# Designing a minibinder for a DinB-like protein

How can a small helical protein cover a greasy surface while satisfying the polar groups around it? The target, a DinB-like domain-containing protein from unclassified Gemmatimonadota, presents leucines and methionines bordered by arginines, a histidine and a glutamate. Every structure and outcome here is a computational prediction, not a measurement.

Target sequence: MTIARNRITRELPPQITECLDLLDEAQIWWRPNDGSNAVGNLVIHLCGATRHFLGRGVGGSDYVRDRDGEFAERGPIPTSALRTLLGGTVAEADRVIAALTPERLLEPVRGIDAPMTVLQCLMRMSHHWAYHTGQIVFVTKLLREGSVSDLFRRTMVK

Starting binder: MSFEEIVAELIERNEDRLGTGEGVQDLVDQRADAILAASPSLTPEEIAARMDYALAEVVKIHERYQ

Predicted complex (target, then binder):
Amino acid sequence: MTIARNRITRELPPQITECLDLLDEAQIWWRPNDGSNAVGNLVIHLCGATRHFLGRGVGGSDYVRDRDGEFAERGPIPTSALRTLLGGTVAEADRVIAALTPERLLEPVRGIDAPMTVLQCLMRMSHHWAYHTGQIVFVTKLLREGSVSDLFRRTMVK
Amino acid sequence: MSFEEIVAELIERNEDRLGTGEGVQDLVDQRADAILAASPSLTPEEIAARMDYALAEVVKIHERYQ
């Protein structure tokens, strides 16, 4: 459970906040075409999925997800509001994972329409965070014409 | 077959797809399934340890293909 908690709450969120710091608001809502998602959409989607699967499914919150709304959003939304959403999502995920005991891992998630164990949920969410963080970093590098900081390389294991 | 050997074989089976989000998702799902399949003979702490082992290897893949 330690690796999943570290990825979701310590290692990946700073990469996303660095990207939000490097992009202006127009760049956050930029899309290469109508079939693609903006950085703003990916942040909202990552938070919506986390609050749904970890917040509600594992932690028992009352969160009601609007998945279609995550991808339909076009802004303008202040970048500070995206940072606040991300910070709150990470804090909830941290509390939920920190409260888990190993005995919970074989239990099903509850209160959502997802037939999975807590184990499967944590492993999928760890990858889901890395996948969308990678997309956000890629778009940020594309739009900024420079490298993001070496902070991202600190997640590598020799 | 040890869990470490299962983890290594799953990397080999998925190697040509590990540059994609879908390929890594399949690897993650296959590792979760391997832990669940062994779970009747494991303590909860052993299950948690296998989860961390499997995810640490996925982190290496994420960093290699990022």
């Amino acid at each position: 459970m330690t690796i999943a908690r570290n990825r979701i709450t310590r290692e990946l969120p700073p990469q996303i906040t660095e990207c939000l710091d490097l992009l202006d608001e127009a760049q956050i809502w930029w899309r290469p075409n109508d079939g693609s998602n903006a950085v703003g959409n990916l942040v909202i989607h990552l938070c919506g999925a986390t609050r749904h699967f970890l917040g509600r499914g594992v932690g028992g919150s009352d969160y009601v997800r609007d998945r279609d709304g995550e991808f339909a959003e076009r802004g303008p939304i202040p970048t500070s509001a995206l940072r606040t959403l991300l910070g709150g999502t990470v804090a909830e995920a941290d509390r939920v994972i920190a409260a888990l005991t190993p005995e919970r891992l074989l239990e099903p998630v509850r209160g959502i329409d997802a037939p999975m164990t807590v184990l499967q949920c944590l492993m999928r969410m760890s990858h889901h965070w890395a996948y969308h963080t990678g997309q956000i970093v890629f778009v940020t590098k594309l739009l900024r014409e420079g490298s993001v900081s070496d902070l991202f390389r600190r997640t590598m294991v020799k | 077959m040890s869990f470490e050997e299962i983890v290594a074989e799953l990397i080999e089976r998925n190697e040509d797809r590990l540059g994609t989000g879908e390929g890594v998702q399949d690897l993650v799902d296959q590792r979760a399934d391997a832990i669940l399949a062994a779970s009747p003979s494991l303590t909860p702490e052993e299950i948690a340890a296998r989860m961390d082992y499997a995810l640490a290897e996925v982190v290496k893949i994420h960093e290699r293909y990022q």

The 66-residue binder, our first lead, meets the site with its second and third helices. Substituted residues always belong to the binder, and the residues they contact belong to the target.

## Design 1

Q: Binder Pro44 rests against target Pro102 and Glu103, and Ala48 against Pro102. What does Pro44→Phe/Ala48→Met do?

A: It ranks far worse, with no reliable binding arrangement predicted. This end of helix 3 may lack room for larger side chains.

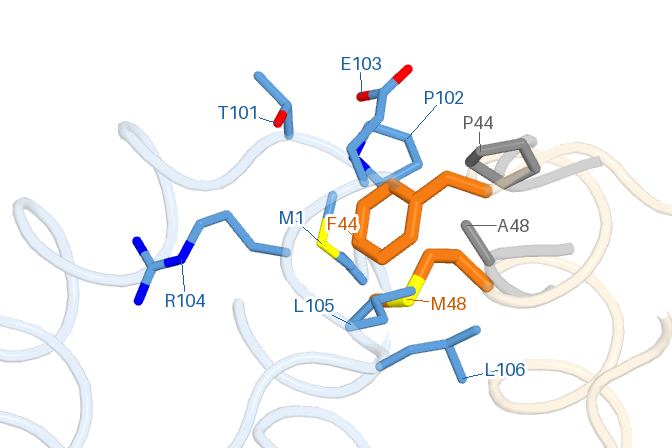
Pro44→Phe/Ala48→Met overlaid on the earlier pose near target Pro102 and Glu103, with old side chains gray, new ones orange and target residues blue. Throughout, dashed lines are the polar contacts of just the one model drawn; some don't hold up in repeat predictions, and the text doesn't count them.

## Design 2

Q: Glu4 has no consistent partner, while His62 hydrogen-bonds to target His127 and touches Ala130. How does Glu4→Arg/His62→Gln fare?

A: It ranks better and becomes the current lead. Gln62 keeps both partners and adds a hydrogen bond to Arg7. Its amide can both donate and accept hydrogen bonds, a plausible advantage here, though Arg4, still without a steady contact, could contribute indirectly.

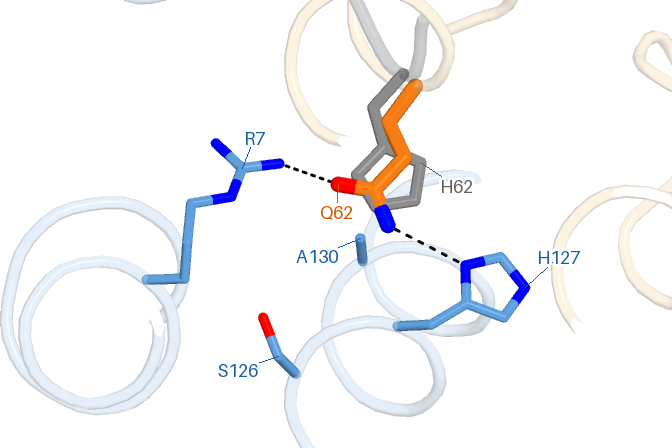
His62→Gln with target Arg7, His127 and Ala130.

## Design 3

Q: Leu55 nestles among target Ile3, Ala4, Met123 and Ser126, and Glu63 forms a salt bridge with Arg7. What follows from Leu55→His/Glu63→Leu?

A: The design ranks worse. His55 hydrogen-bonds to Ser126 but leaves Met123, Leu63 only grazes Arg7, and helix 2 contacts rearrange. A polar ring may suit this greasy patch poorly, and the lost charge pair may also matter.

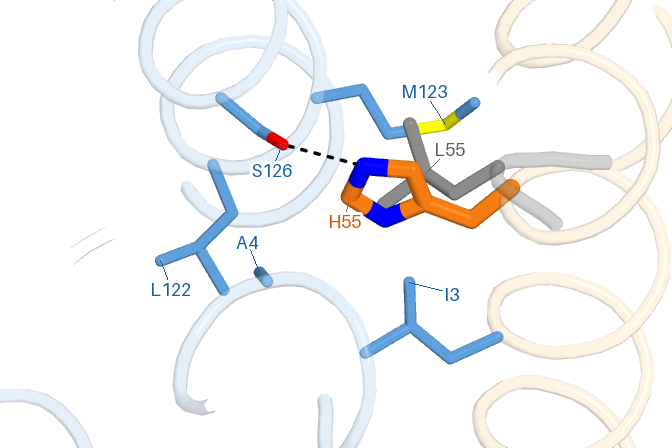
Leu55→His with target Ile3, Ala4, Met123 and Ser126.

## Design 4

Q: The Gly21 backbone hydrogen-bonds to target His127, and Val28 touches Met123 and His127. How does Gly21→Pro/Val28→Phe compare?

A: Far worse than the current lead. Pro21 trades that bond for contact with Tyr131, and Phe28 reaches Ser126 as well. The binder shifts, and its Gln62 loses Arg7 and Ala130. Proline's rigidity or phenylalanine's bulk could be displacing it.

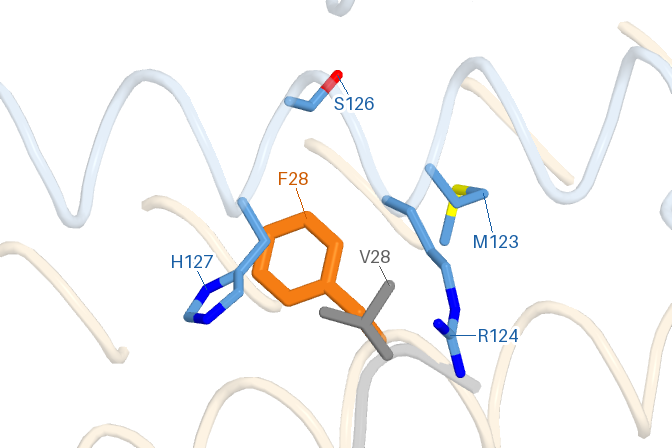
Val28→Phe with target Met123, Ser126 and His127.

## Design 5

Q: Leu36 lies against target Leu119 and Gln120, while Ala56 brushes Ile3. What happens with Leu36→Val/Ala56→Ser?

A: The pair ranks far worse and yields no dependable model of the complex. Valine may be too short to cover Leu119, and both new residues favor helices less than the old ones.

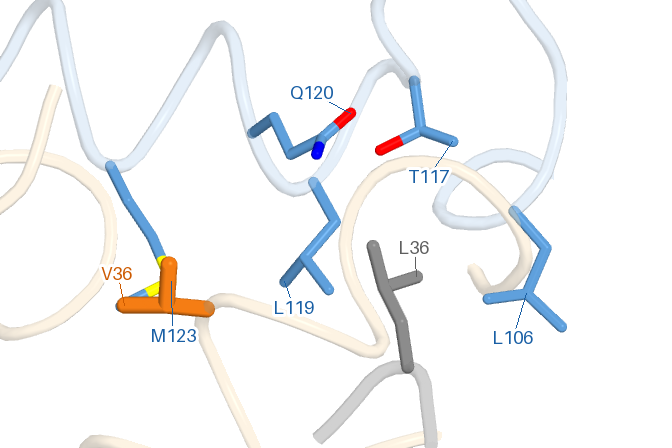
Leu36→Val overlaid on the earlier pose near target Leu119 and Gln120.

## Design 6

Q: Ser39 touches target Leu106, and Gln62 links Arg7 and His127. Where does Ser39→Leu/Gln62→His rank?

A: Far worse, with the binder's placement uncertain. The starting design docks with His62, so crowding by Leu39 is the likelier cause, though it is not tested alone.

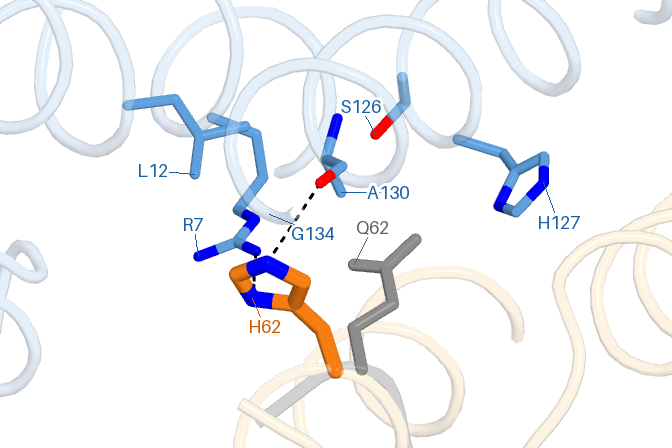
Gln62→His with target Arg7, His127 and Ala130.

## Design 7

Q: Pro44 meets target Pro102 and Glu103, and Val59 leans on Arg7. What is the effect of Pro44→Glu/Val59→Ala?

A: This design ranks far worse. Both positions keep their partners, but Glu44 now replaces binder Glu45 as the negative charge beside Glu103. Repulsion, loss of a proline that helps start the helix, or thinner cover over Arg7 could each contribute.

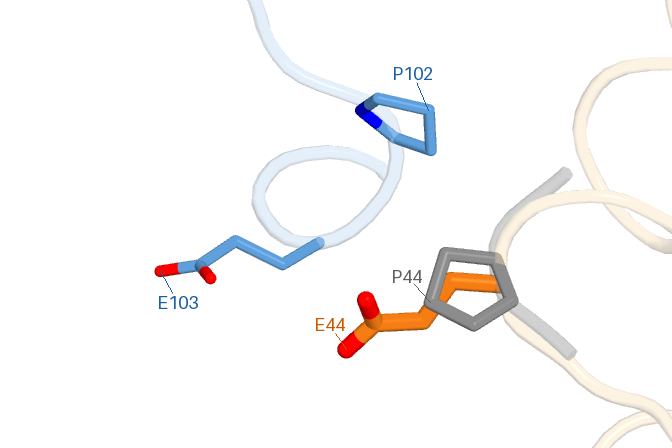
Pro44→Glu with target Pro102 and Glu103.

## Design 8

Q: Val24 touches target His127, and Asp52 hydrogen-bonds to the backbone of target Met1, Thr2 and Ile3. How does Val24→Gln/Asp52→Glu do?

A: It ranks better and takes over as the current lead. Both positions keep the same partners, while binder Gln66 leaves Gly134, so contacts do not explain the gain. Glutamate may reach the backbone more comfortably, and both new residues are generally better helix formers.

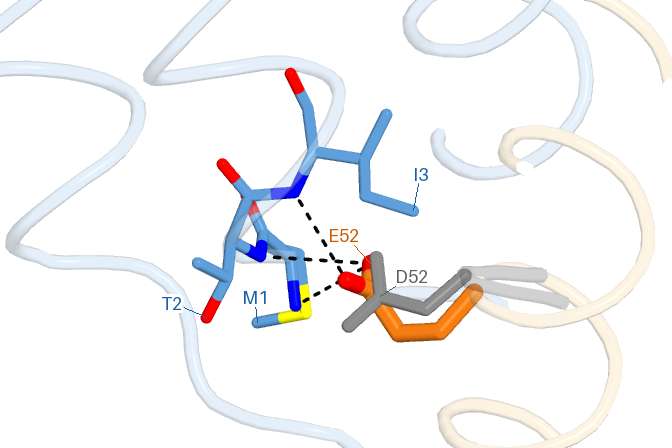
Asp52→Glu with target Met1, Thr2 and Ile3.

## Design 9

Q: Glu52 holds the backbone of the target's first three residues, and Leu55 touches Ile3, Ala4 and Met123. What comes of Glu52→Val/Leu55→Phe?

A: The ranking is far worse, and no convincing complex emerges. Valine's side chain cannot hydrogen-bond, and phenylalanine may crowd its neighbors.

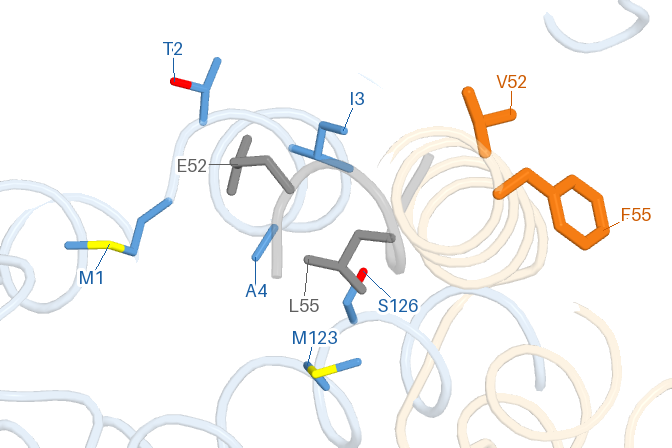
Glu52→Val/Leu55→Phe overlaid on the earlier pose near target Met1, Thr2, Ile3 and Met123.

## Design 10

Q: Leu55 sits by target Ile3, Ala4 and Met123, while Glu63 now only skims Arg7 and Met156. What about Leu55→Phe/Glu63→Asp?

A: It ranks far worse. Phe55 adds Leu122 and Ser126, and Asp63 forms a salt bridge with Arg7. However, binder Gln62 loses its bond to His127, Leu36 leaves Leu119 and Val28 leaves Arg124. The ring may wedge the surfaces apart.

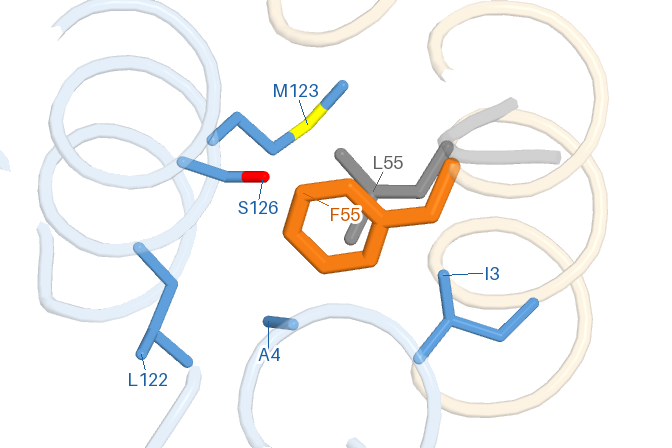
Leu55→Phe with target Ile3, Leu122, Met123 and Ser126.

## Design 11

Q: Glu45 lies near the like-charged target Glu103, and Gln62 bonds to Arg7 and His127. How does Glu45→Ile/Gln62→Met turn out?

A: Far worse, without a trustworthy docking. Any relief from repulsion is probably outweighed by losing the amide's hydrogen bonds, although Ile45 may itself be unfavorable.

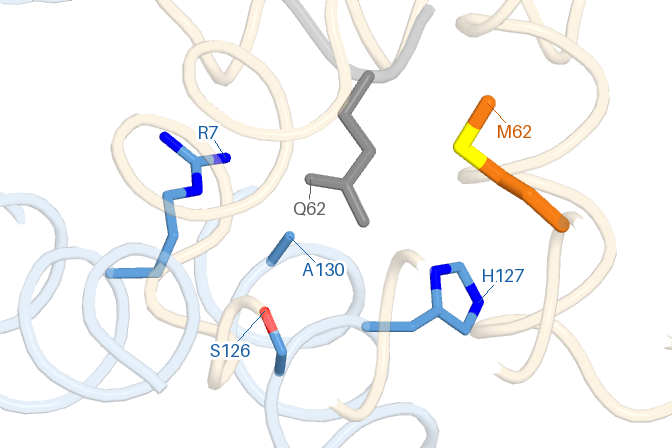
Gln62→Met overlaid on the earlier pose near target Arg7 and His127.

## Design 12

Q: Phe3, in helix 1, touches target Leu142, and Glu52 bonds to the target's N-terminal backbone. What does Phe3→Val/Glu52→Ile bring?

A: A far worse ranking and no settled binding mode. As in design 9, a hydrocarbon at 52 would leave backbone groups without their partner. Shrinking Phe3 may add to the cost.

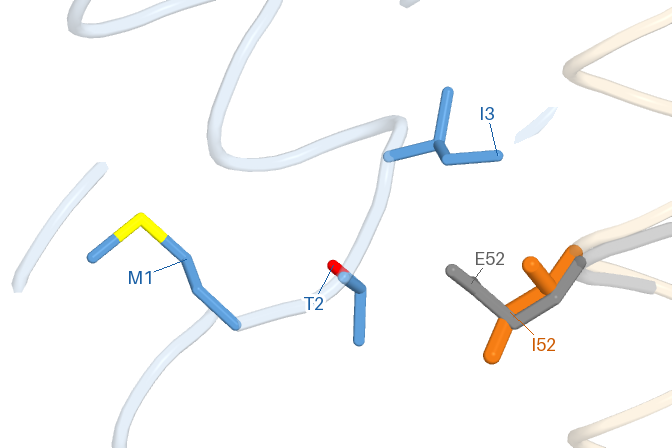
Glu52→Ile with target Met1, Thr2 and Ile3.

## Design 13

Q: Ala54 lightly contacts target Met123, and Ala56 does the same with Ile3. How does Ala54→Leu/Ala56→Glu compare?

A: It ranks worse than the current lead. Both contacts remain marginal and offer no clear explanation.

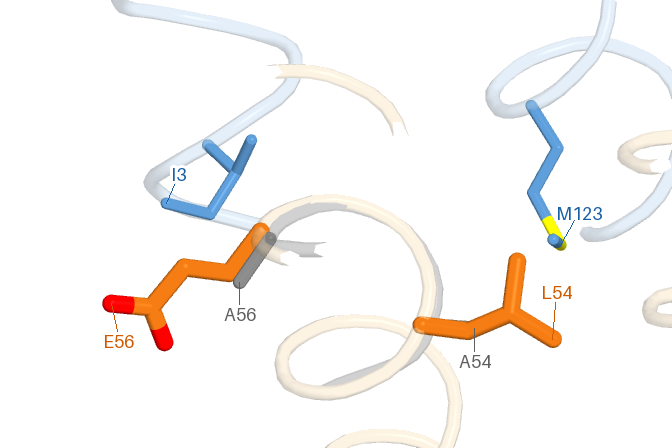
Ala54→Leu/Ala56→Glu with target Ile3 and Met123.

## Design 14

Q: Gly21 bonds through its backbone to target His127, which Gln24 also touches. What results from Gly21→Ala/Gln24→Ile?

A: The ranking is about the same, so the current lead stays. Ala21 keeps the bond and touches Tyr131, Ile24 still meets His127, and helix 1 picks up Pro32 and Leu142. These extra contacts apparently add little.

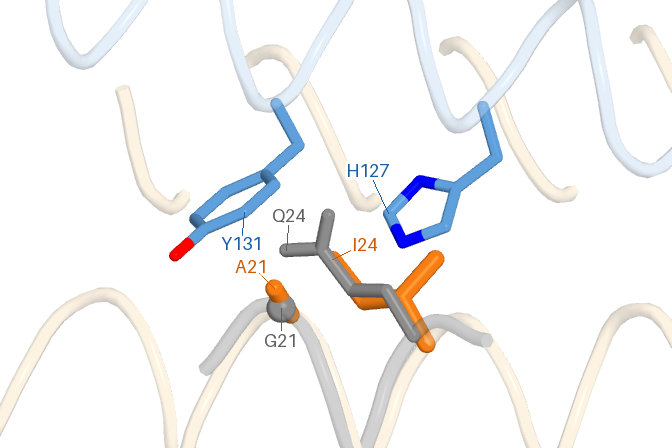
Gly21→Ala/Gln24→Ile with target His127 and Tyr131.

## Design 15

Q: Binder Met1 grazes target Glu145, and Arg31 grazes Met123. How does Met1→Arg/Arg31→Leu fare?

A: It ranks better and becomes the current lead. Arg1 has no steady partner, Leu31 still only brushes Met123, and binder Val28 leaves Arg124. The contacts give no reason for the gain, though removing a positive charge near target Arg124 might help.

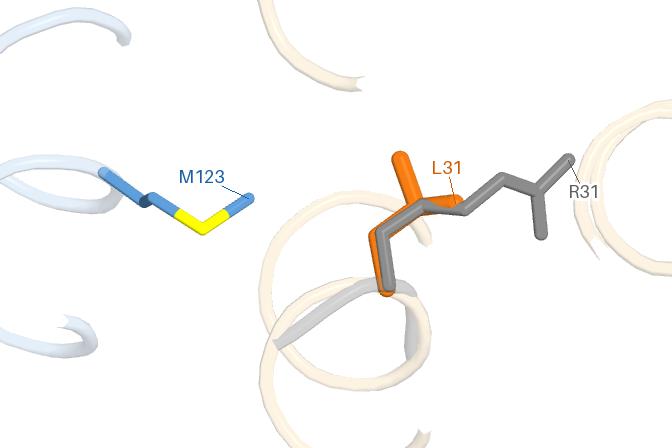
Arg31→Leu with target Met123.

## Design 16

Q: Ala54 skims target Met123, while Leu55 touches Ile3, Ala4 and Met123. Where does Ala54→Phe/Leu55→Phe land?

A: It ranks far worse. Phe54 settles against Met123 and Phe55 adds Leu122 and Ser126, but binder Met51 leaves Leu119 and Gln62 loses its bond to His127. That bond also breaks in design 10, suggesting that Phe55 is too bulky.

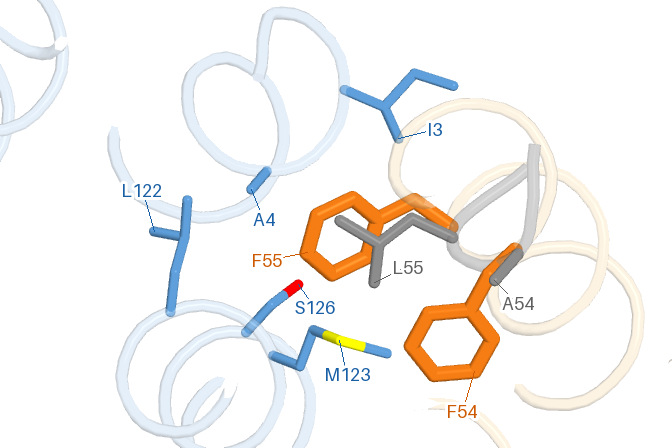
Ala54→Phe/Leu55→Phe with target Ile3, Leu122, Met123 and Ser126.

## What this target wants

Design 15 is the best overall, ranking far better than the start, with a confidently predicted interface. It carries Met1→Arg/Glu4→Arg/Val24→Gln/Arg31→Leu/Asp52→Glu/His62→Gln.

Final binder: RSFREIVAELIERNEDRLGTGEGQQDLVDQLADAILAASPSLTPEEIAARMEYALAEVVKIQERYQ

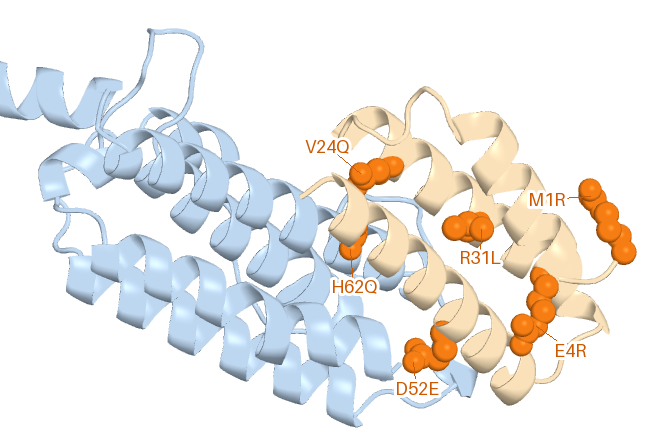
The final complex, with the target pale blue, the binder pale orange and side chains that differ from the start as orange spheres.

Substitutions come in pairs, so individual effects remain inferences. The predictions favor a nonaromatic, hydrophobic center, with binder Val28, Ala32, Ile35, Leu36, Ile47, Met51 and Leu55 covering the patch around target Leu105, Leu119 and Met123.

Around it, they favor well-placed polar groups: binder Glu52 against the target's N-terminal backbone, Gln62 between Arg7 and His127, and a backbone bond to His127 from glycine or alanine at 21. Binder Asp29 and Glu63 pair with target Arg124 and Arg7, while Ser39, Pro44 and Ala48 keep the edge near target Pro102 and Leu106 compact.

The predictions argue against hydrophobic residues at binder positions 52 and 62, rings at 55, and added bulk at 28, 39, 44, 48 or 54. New contacts appear to be worth little when they disturb this arrangement.